Client: The target is a YCII-related domain-containing protein from Microbacteriaceae: MKVMLMMWSDGSYAGGGSAEDYAAWADYGASLRDDGIFVASGQFAEAGGGVSITTDPSTPDGPAGTTPARAGLVGYYLLDCSSHDEAVRAARRAPLYGSVEVRELAKY

The starting minibinder is: GKFFFMPNDDNLEEFLKNLLKATRKLLERVKKNPNAKDKALRLIKIIIKYLKREIKYADEASAKEIKKALKEIEKIKKEVEAQ

Computed backbone of the complex, before any changes:
Amino acid sequence: MKVMLMMWSDGSYAGGGSAEDYAAWADYGASLRDDGIFVASGQFAEAGGGVSITTDPSTPDGPAGTTPARAGLVGYYLLDCSSHDEAVRAARRAPLYGSVEVRELAKY
Amino acid sequence: GKFFFMPNDDNLEEFLKNLLKATRKLLERVKKNPNAKDKALRLIKIIIKYLKREIKYADEASAKEIKKALKEIEKIKKEVEAQ
Repeated sequence: MKVMLMMWSDGSYAGGGSAEDYAAWADYGASLRDDGIFVASGQFAEAGGGVSITTDPSTPDGPAGTTPARAGLVGYYLLDCSSHDEAVRAARRAPLYGSVEVRELAKY
Repeated sequence: GKFFFMPNDDNLEEFLKNLLKATRKLLERVKKNPNAKDKALRLIKIIIKYLKREIKYADEASAKEIKKALKEIEKIKKEVEAQ
């Protein structure tokens, strides 16, 4: 099953990461690869954050509801797990100061 | 500076600069407290293993930058070992 981990930081890294922080995240990435569940990952750009666009197909020319995206989403992991429990365990061991949102991708 | 848990091509130079800065701070901690030596070596070994793995997946330009950082971190590791 494919699972998206969305990494929501609480902002604790604003002062920069320590050697402990870099090592913890290096170990985390290695553990996902060693378990054979790692598919992809990425970081979102920090400049300007993100945007949230409210869409309405019935009024496409209306004023776009453009707001800043919800703050704190710093990156993602895409995993291929054998079960929901494996995905939750992978999320729980992330060394993130914040929270990890776990979403299963639909199969088609 | 901000901390990124997974560097990409757009932030690689800043990531490596900050990683080197953090590793140099770790050396200064060991100079002040030699009892921190074994823990510092474990952390540096984890970082070295990570960078060696990233070289395998990087394009040629990125791998060159990572190799430069790796050489500096190996030098810091030797300085920690000498403490």

Consultant: All structures and binding changes here are computed, not measured.

Client: Does N18D+R29H leave binding intact?

Consultant: Yes, predicted binding is essentially untouched. Both swaps lie in the binder's first helix. Position 18 only grazes target Y22 either way, while H29 gives up the salt bridge to target E20, which suggests that bridge is dispensable. The starting design remains the incumbent.

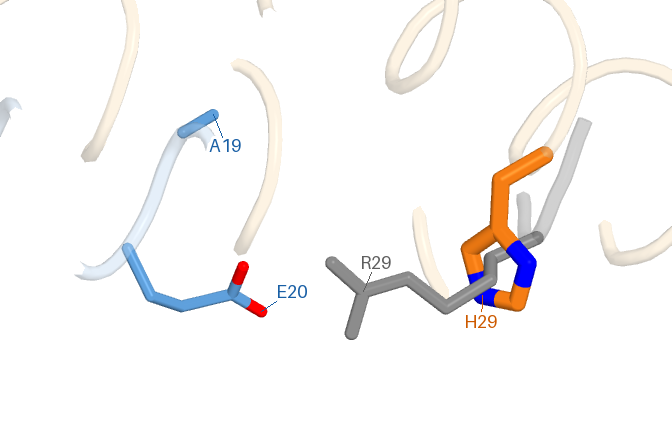
R29H near target A19 and E20, with the old side chain gray, the new one orange and target residues blue. These views use one predicted model apiece and draw its polar contacts as dashes; some don't hold up in repeat predictions, and the text doesn't count them.

Client: Does F5V+L19E hurt binding?

Consultant: Yes, badly, in the prediction, and no reliable pose emerges. F5, in the binder's N-terminal loop, had nestled against target M7, W25, V74, G75 and Y77, and first-helix L19 against target Y22. Shrinking the former or charging the latter could spoil that hydrophobic packing.

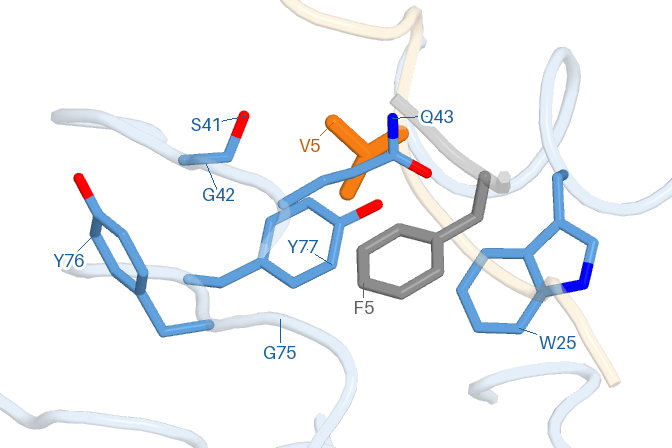
F5V laid onto the earlier pose, near target W25, Q43 and Y77.

Client: Would N11P+L19I make a stronger or a weaker candidate?

Consultant: Neither; it is predicted to be equivalent. Loop position 11 makes no lasting contact before or after. The pose shifts, but I19 still meets target Y22, as one might expect of a similarly sized hydrophobic residue.

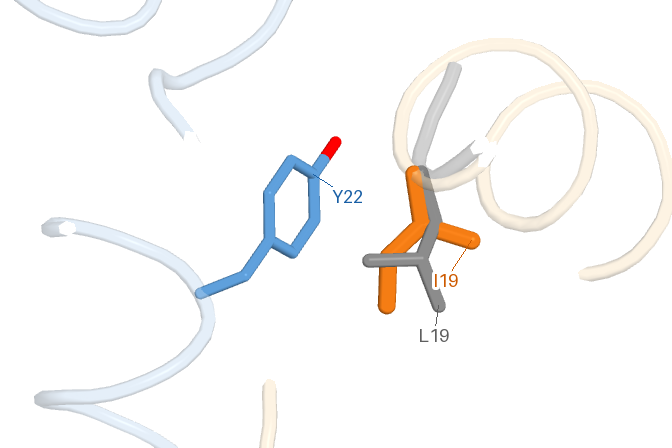
L19I beside target Y22.

Client: What verdict would you give G1M+A22Y?

Consultant: Unfavourable; predicted binding falls sharply. The binder's first residue, which hardly touched the target, gains a backbone hydrogen bond to target Y22. The new first-helix tyrosine keeps alanine's contact with that residue and reaches target G17 and S18, but binder F3 loses target W25. The added bulk may displace better packing.

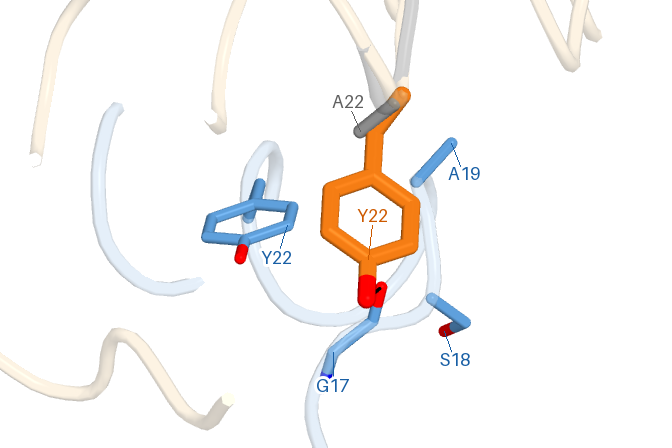
A22Y near target G17, S18 and Y22, with the old binder laid onto the new pose.

Client: Is the binder improved by M6H+L26Y?

Consultant: It appears not; computed binding is much worse. Loop residue M6 lay against target S41 and Q43, whereas histidine only brushes F38 and S41. In the first helix, Y26 keeps leucine's contact with target A19 and adds hydrogen bonds to E20, which apparently do not compensate.

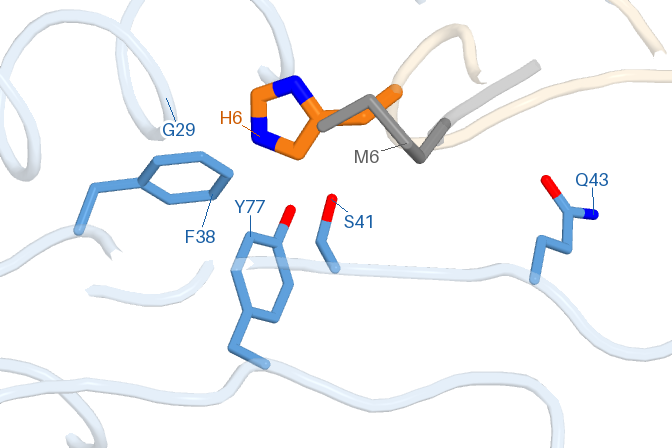
M6H near target F38, S41 and Q43.

Client: Is A22G+L26Y a stronger binder than the incumbent, or a weaker one?

Consultant: A far weaker one by prediction, with no dependable pose. Glycine removes the methyl group that touched target Y22 and may loosen the helix, while tyrosine again puts a large ring where leucine met target A19.

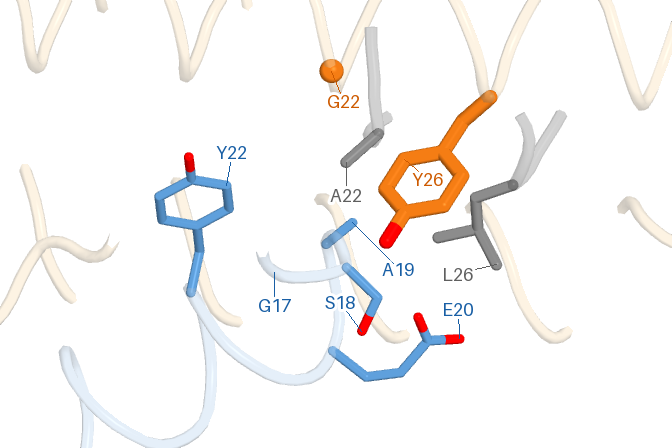
A22G+L26Y near target A19, E20 and Y22.

Client: Does binding survive N18D+L26I intact?

Consultant: No, predicted binding is impaired. D18 still skims target Y22 and I26 still touches A19, but binder F5 loses its backbone hydrogen bond to target Q43. N18D was tolerated earlier, so suspicion falls on L26I; leucine's shape may matter here.

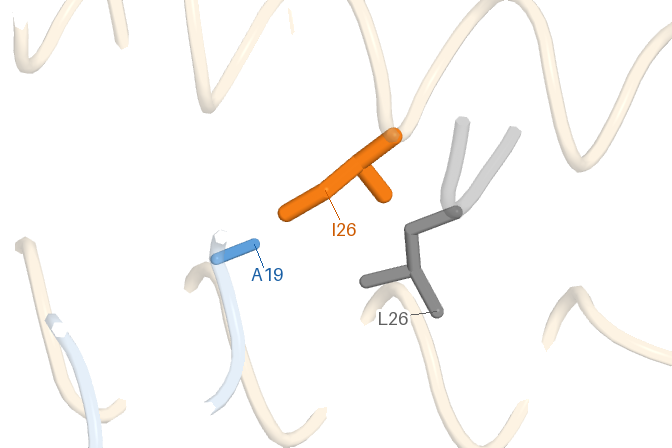
L26I beside target A19.

Client: Does M6R+L19W harm binding?

Consultant: Yes, it is predicted to hurt. R6 leaves target S41 and Q43 for F38 and brings its positive charge near target R33, a plausible repulsion. W19 keeps target Y22 and adds A26, without rescuing the mutant.

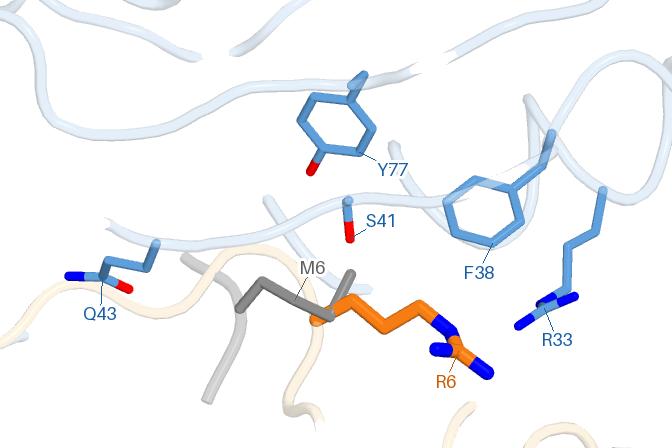
M6R near target R33, F38, S41 and Q43.

Client: Would L26F+R29W be a stronger or a weaker candidate?

Consultant: Much weaker, it seems, and the prediction settles on no pose. Aromatic rings replace the leucine against target A19 and the arginine paired with E20. Losing that salt bridge was tolerated before, so crowding is the likelier cause.

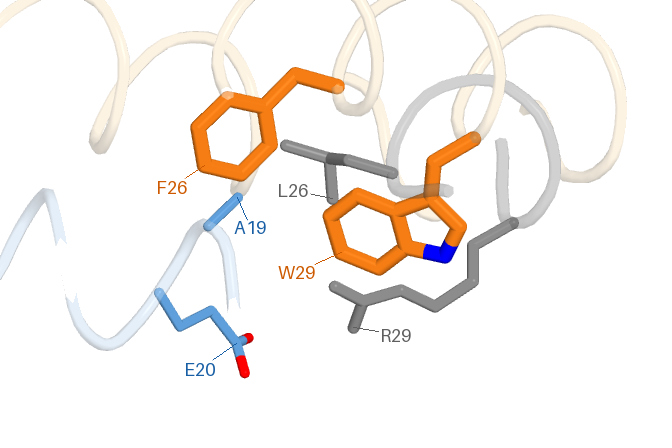
L26F+R29W near target A19 and E20.

Client: What is your verdict on F3T+A22G?

Consultant: Unfavourable; modelled binding drops steeply, with no convincing pose. Loop residue F3 had lain against target Y13, G17, D21, Y22 and W25, a surface that small, polar threonine could hardly cover. A22G also features again, so the blame cannot be assigned.

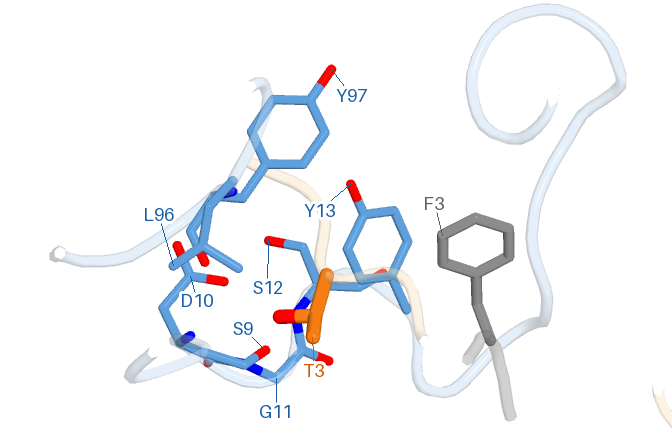
F3T laid onto the earlier pose, near target S12, Y13, L96 and Y97.

Client: Does F5L+L43T improve the binder?

Consultant: It appears so; predicted binding rises, and this becomes the incumbent. The pose shifts, and L5 touches target Q43 and Y77, less than phenylalanine covered. In the second helix, T43 meets target A19 and E20 instead of E20 and A23, and binder I47 gains A19. A smaller residue may let the helix settle differently, but neither swap is isolated.

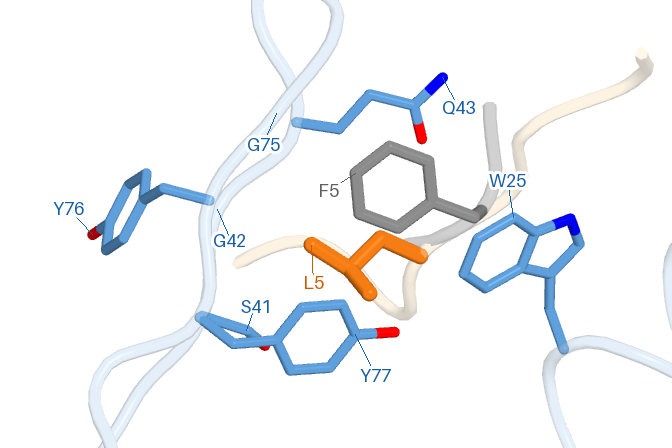
F5L near target W25, Q43 and Y77.

Client: Is G1A+R53I stronger or weaker than the incumbent?

Consultant: Neither; it is predicted to bind equivalently. Position 1 stays at the fringe. Second-helix I53 rests on target A30 and R33, giving up arginine's salt bridge to D34 but also its like-charge encounter with R33. Those effects may cancel.

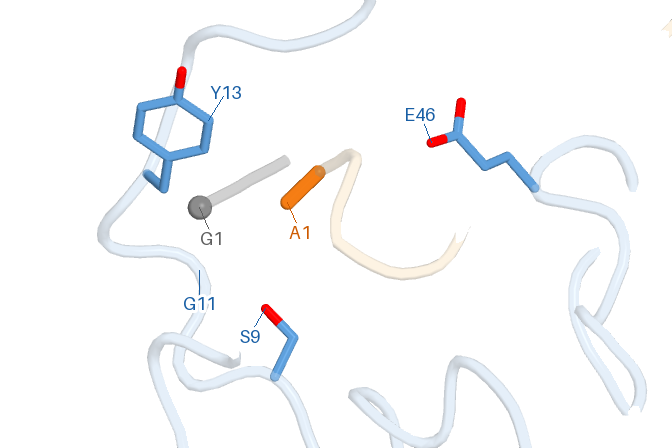
G1A near target S9, G11 and Y13, with the old binder laid onto the new pose.

Client: Does I47R+R53Q leave binding intact?

Consultant: No, predicted binding is severely impaired, and the pose is uncertain. Second-helix I47 had covered target A19 and A23, small nonpolar residues ill suited to a charged neighbour. Position 53 has already lost its salt bridge without harm, making I47R the likelier culprit.

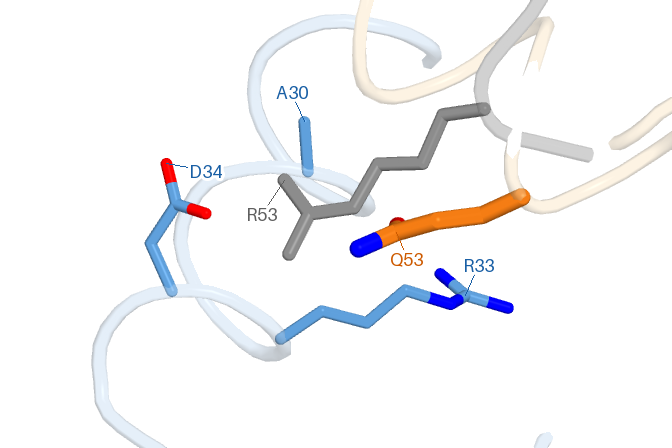
R53Q near target A30, R33 and D34.

Client: Does I46D+Y57W hurt binding?

Consultant: Yes, the predicted loss is large, and the pose moves. Both swaps are in the second helix. I46 sat against target A23 and D27, whereas aspartate holds no stable contact, perhaps repelled by D27. W57 keeps tyrosine's contact with target R33 and adds a hydrogen bond to D34, apparently too little to compensate.

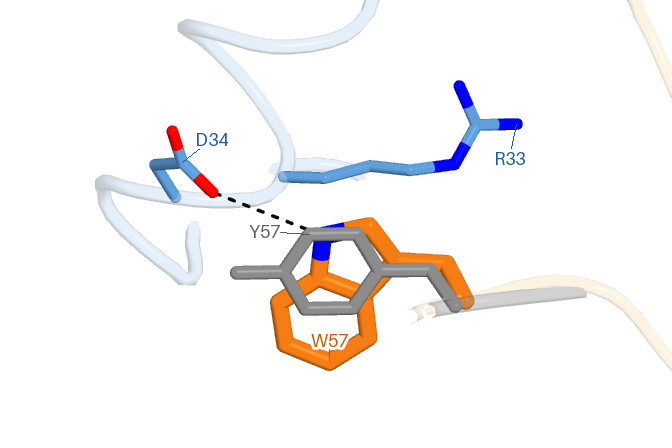
Y57W near target R33 and D34, with the old binder laid onto the new pose.

Client: Would F4I+Y57R make a stronger or a weaker candidate?

Consultant: Stronger, the prediction suggests, and it becomes the incumbent. Loop residue F4 lay on target Y22 and W25, while isoleucine only grazes Y22 and Q43. R57 stays against target R33 despite their like charges, as binder R53 withdraws from it. These contacts do not readily explain the gain.

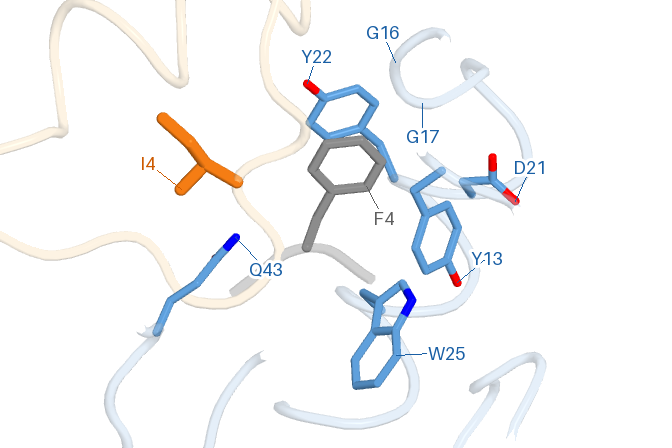
F4I near target Y22, W25 and Q43.

Client: What verdict does F15L+N18Y get?

Consultant: Unfavourable; computed binding goes down heavily. In the first helix, L15 retains phenylalanine's contact with target Y22, and Y18 presses on it where asparagine barely reached. But the pose shifts, and binder A22 loses target S18 and Y22. Reshaping the packing around that tyrosine may unseat the helix.

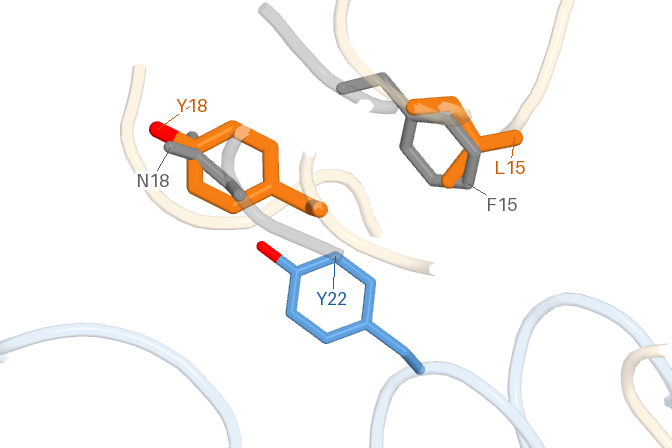
F15L+N18Y around target Y22.

Client: Is the binder improved by L5A+M6A?

Consultant: It appears so; predicted binding improves, and both swaps are kept. A5 loses target W25 but touches G42 and Q43, retaining the backbone hydrogen bond to Q43. A6 only brushes S41, whereas the incumbent's methionine spanned target S41 to Q43 and G75 to Y77. The pose shifts, and binder K2 gains target Y13, G16 and G17. Smaller side chains may let the loop reseat.

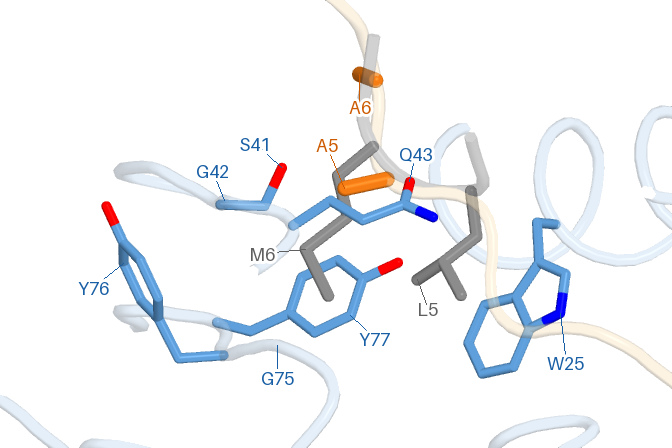
L5A+M6A near target W25, G42, Q43 and Y77.

Client: Which design is best overall?

Consultant: That last mutant, which carries F4I+F5A+M6A+L43T+Y57R relative to the start and is predicted to bind far better, with a confident interface: GKFIAAPNDDNLEEFLKNLLKATRKLLERVKKNPNAKDKALRTIKIIIKYLKREIKRADEASAKEIKKALKEIEKIKKEVEAQ

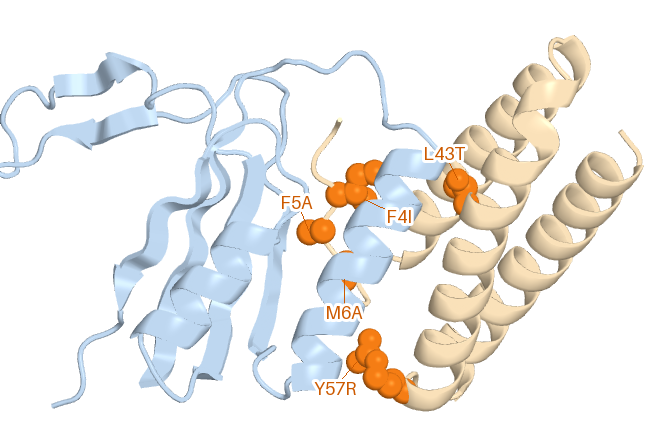
The final complex, with the target pale blue, the binder pale orange and side chains that differ from the start as orange spheres.

Client: What does this target want from a binder?

Consultant: The predictions favor an aromatic residue against target M7, W25, V74, G75 and Y77, with backbone hydrogen bonding to Q43. Binder F5 fills that role at the start and F3 at the end, with small residues at 5 and 6. Alongside, binder I4 covers target D21, Y22 and W25, and K2 forms a salt bridge with target E46.

On the helices, they favor hydrophobic packing: binder F15, L19 and a small A22 around target Y22, L26 against A19, I46 and I47 over A23, and Y50 on A26, with the compact T43 beside A19 and E20. The salt bridges from binder R29 and R53 seem optional, and R57 is tolerated beside target R33.

They disfavor charges at binder positions 19, 46 and 47, histidine or arginine at 6, glycine or tyrosine at 22, and aromatics or isoleucine at 26. Since every swap came paired, these preferences remain inferences.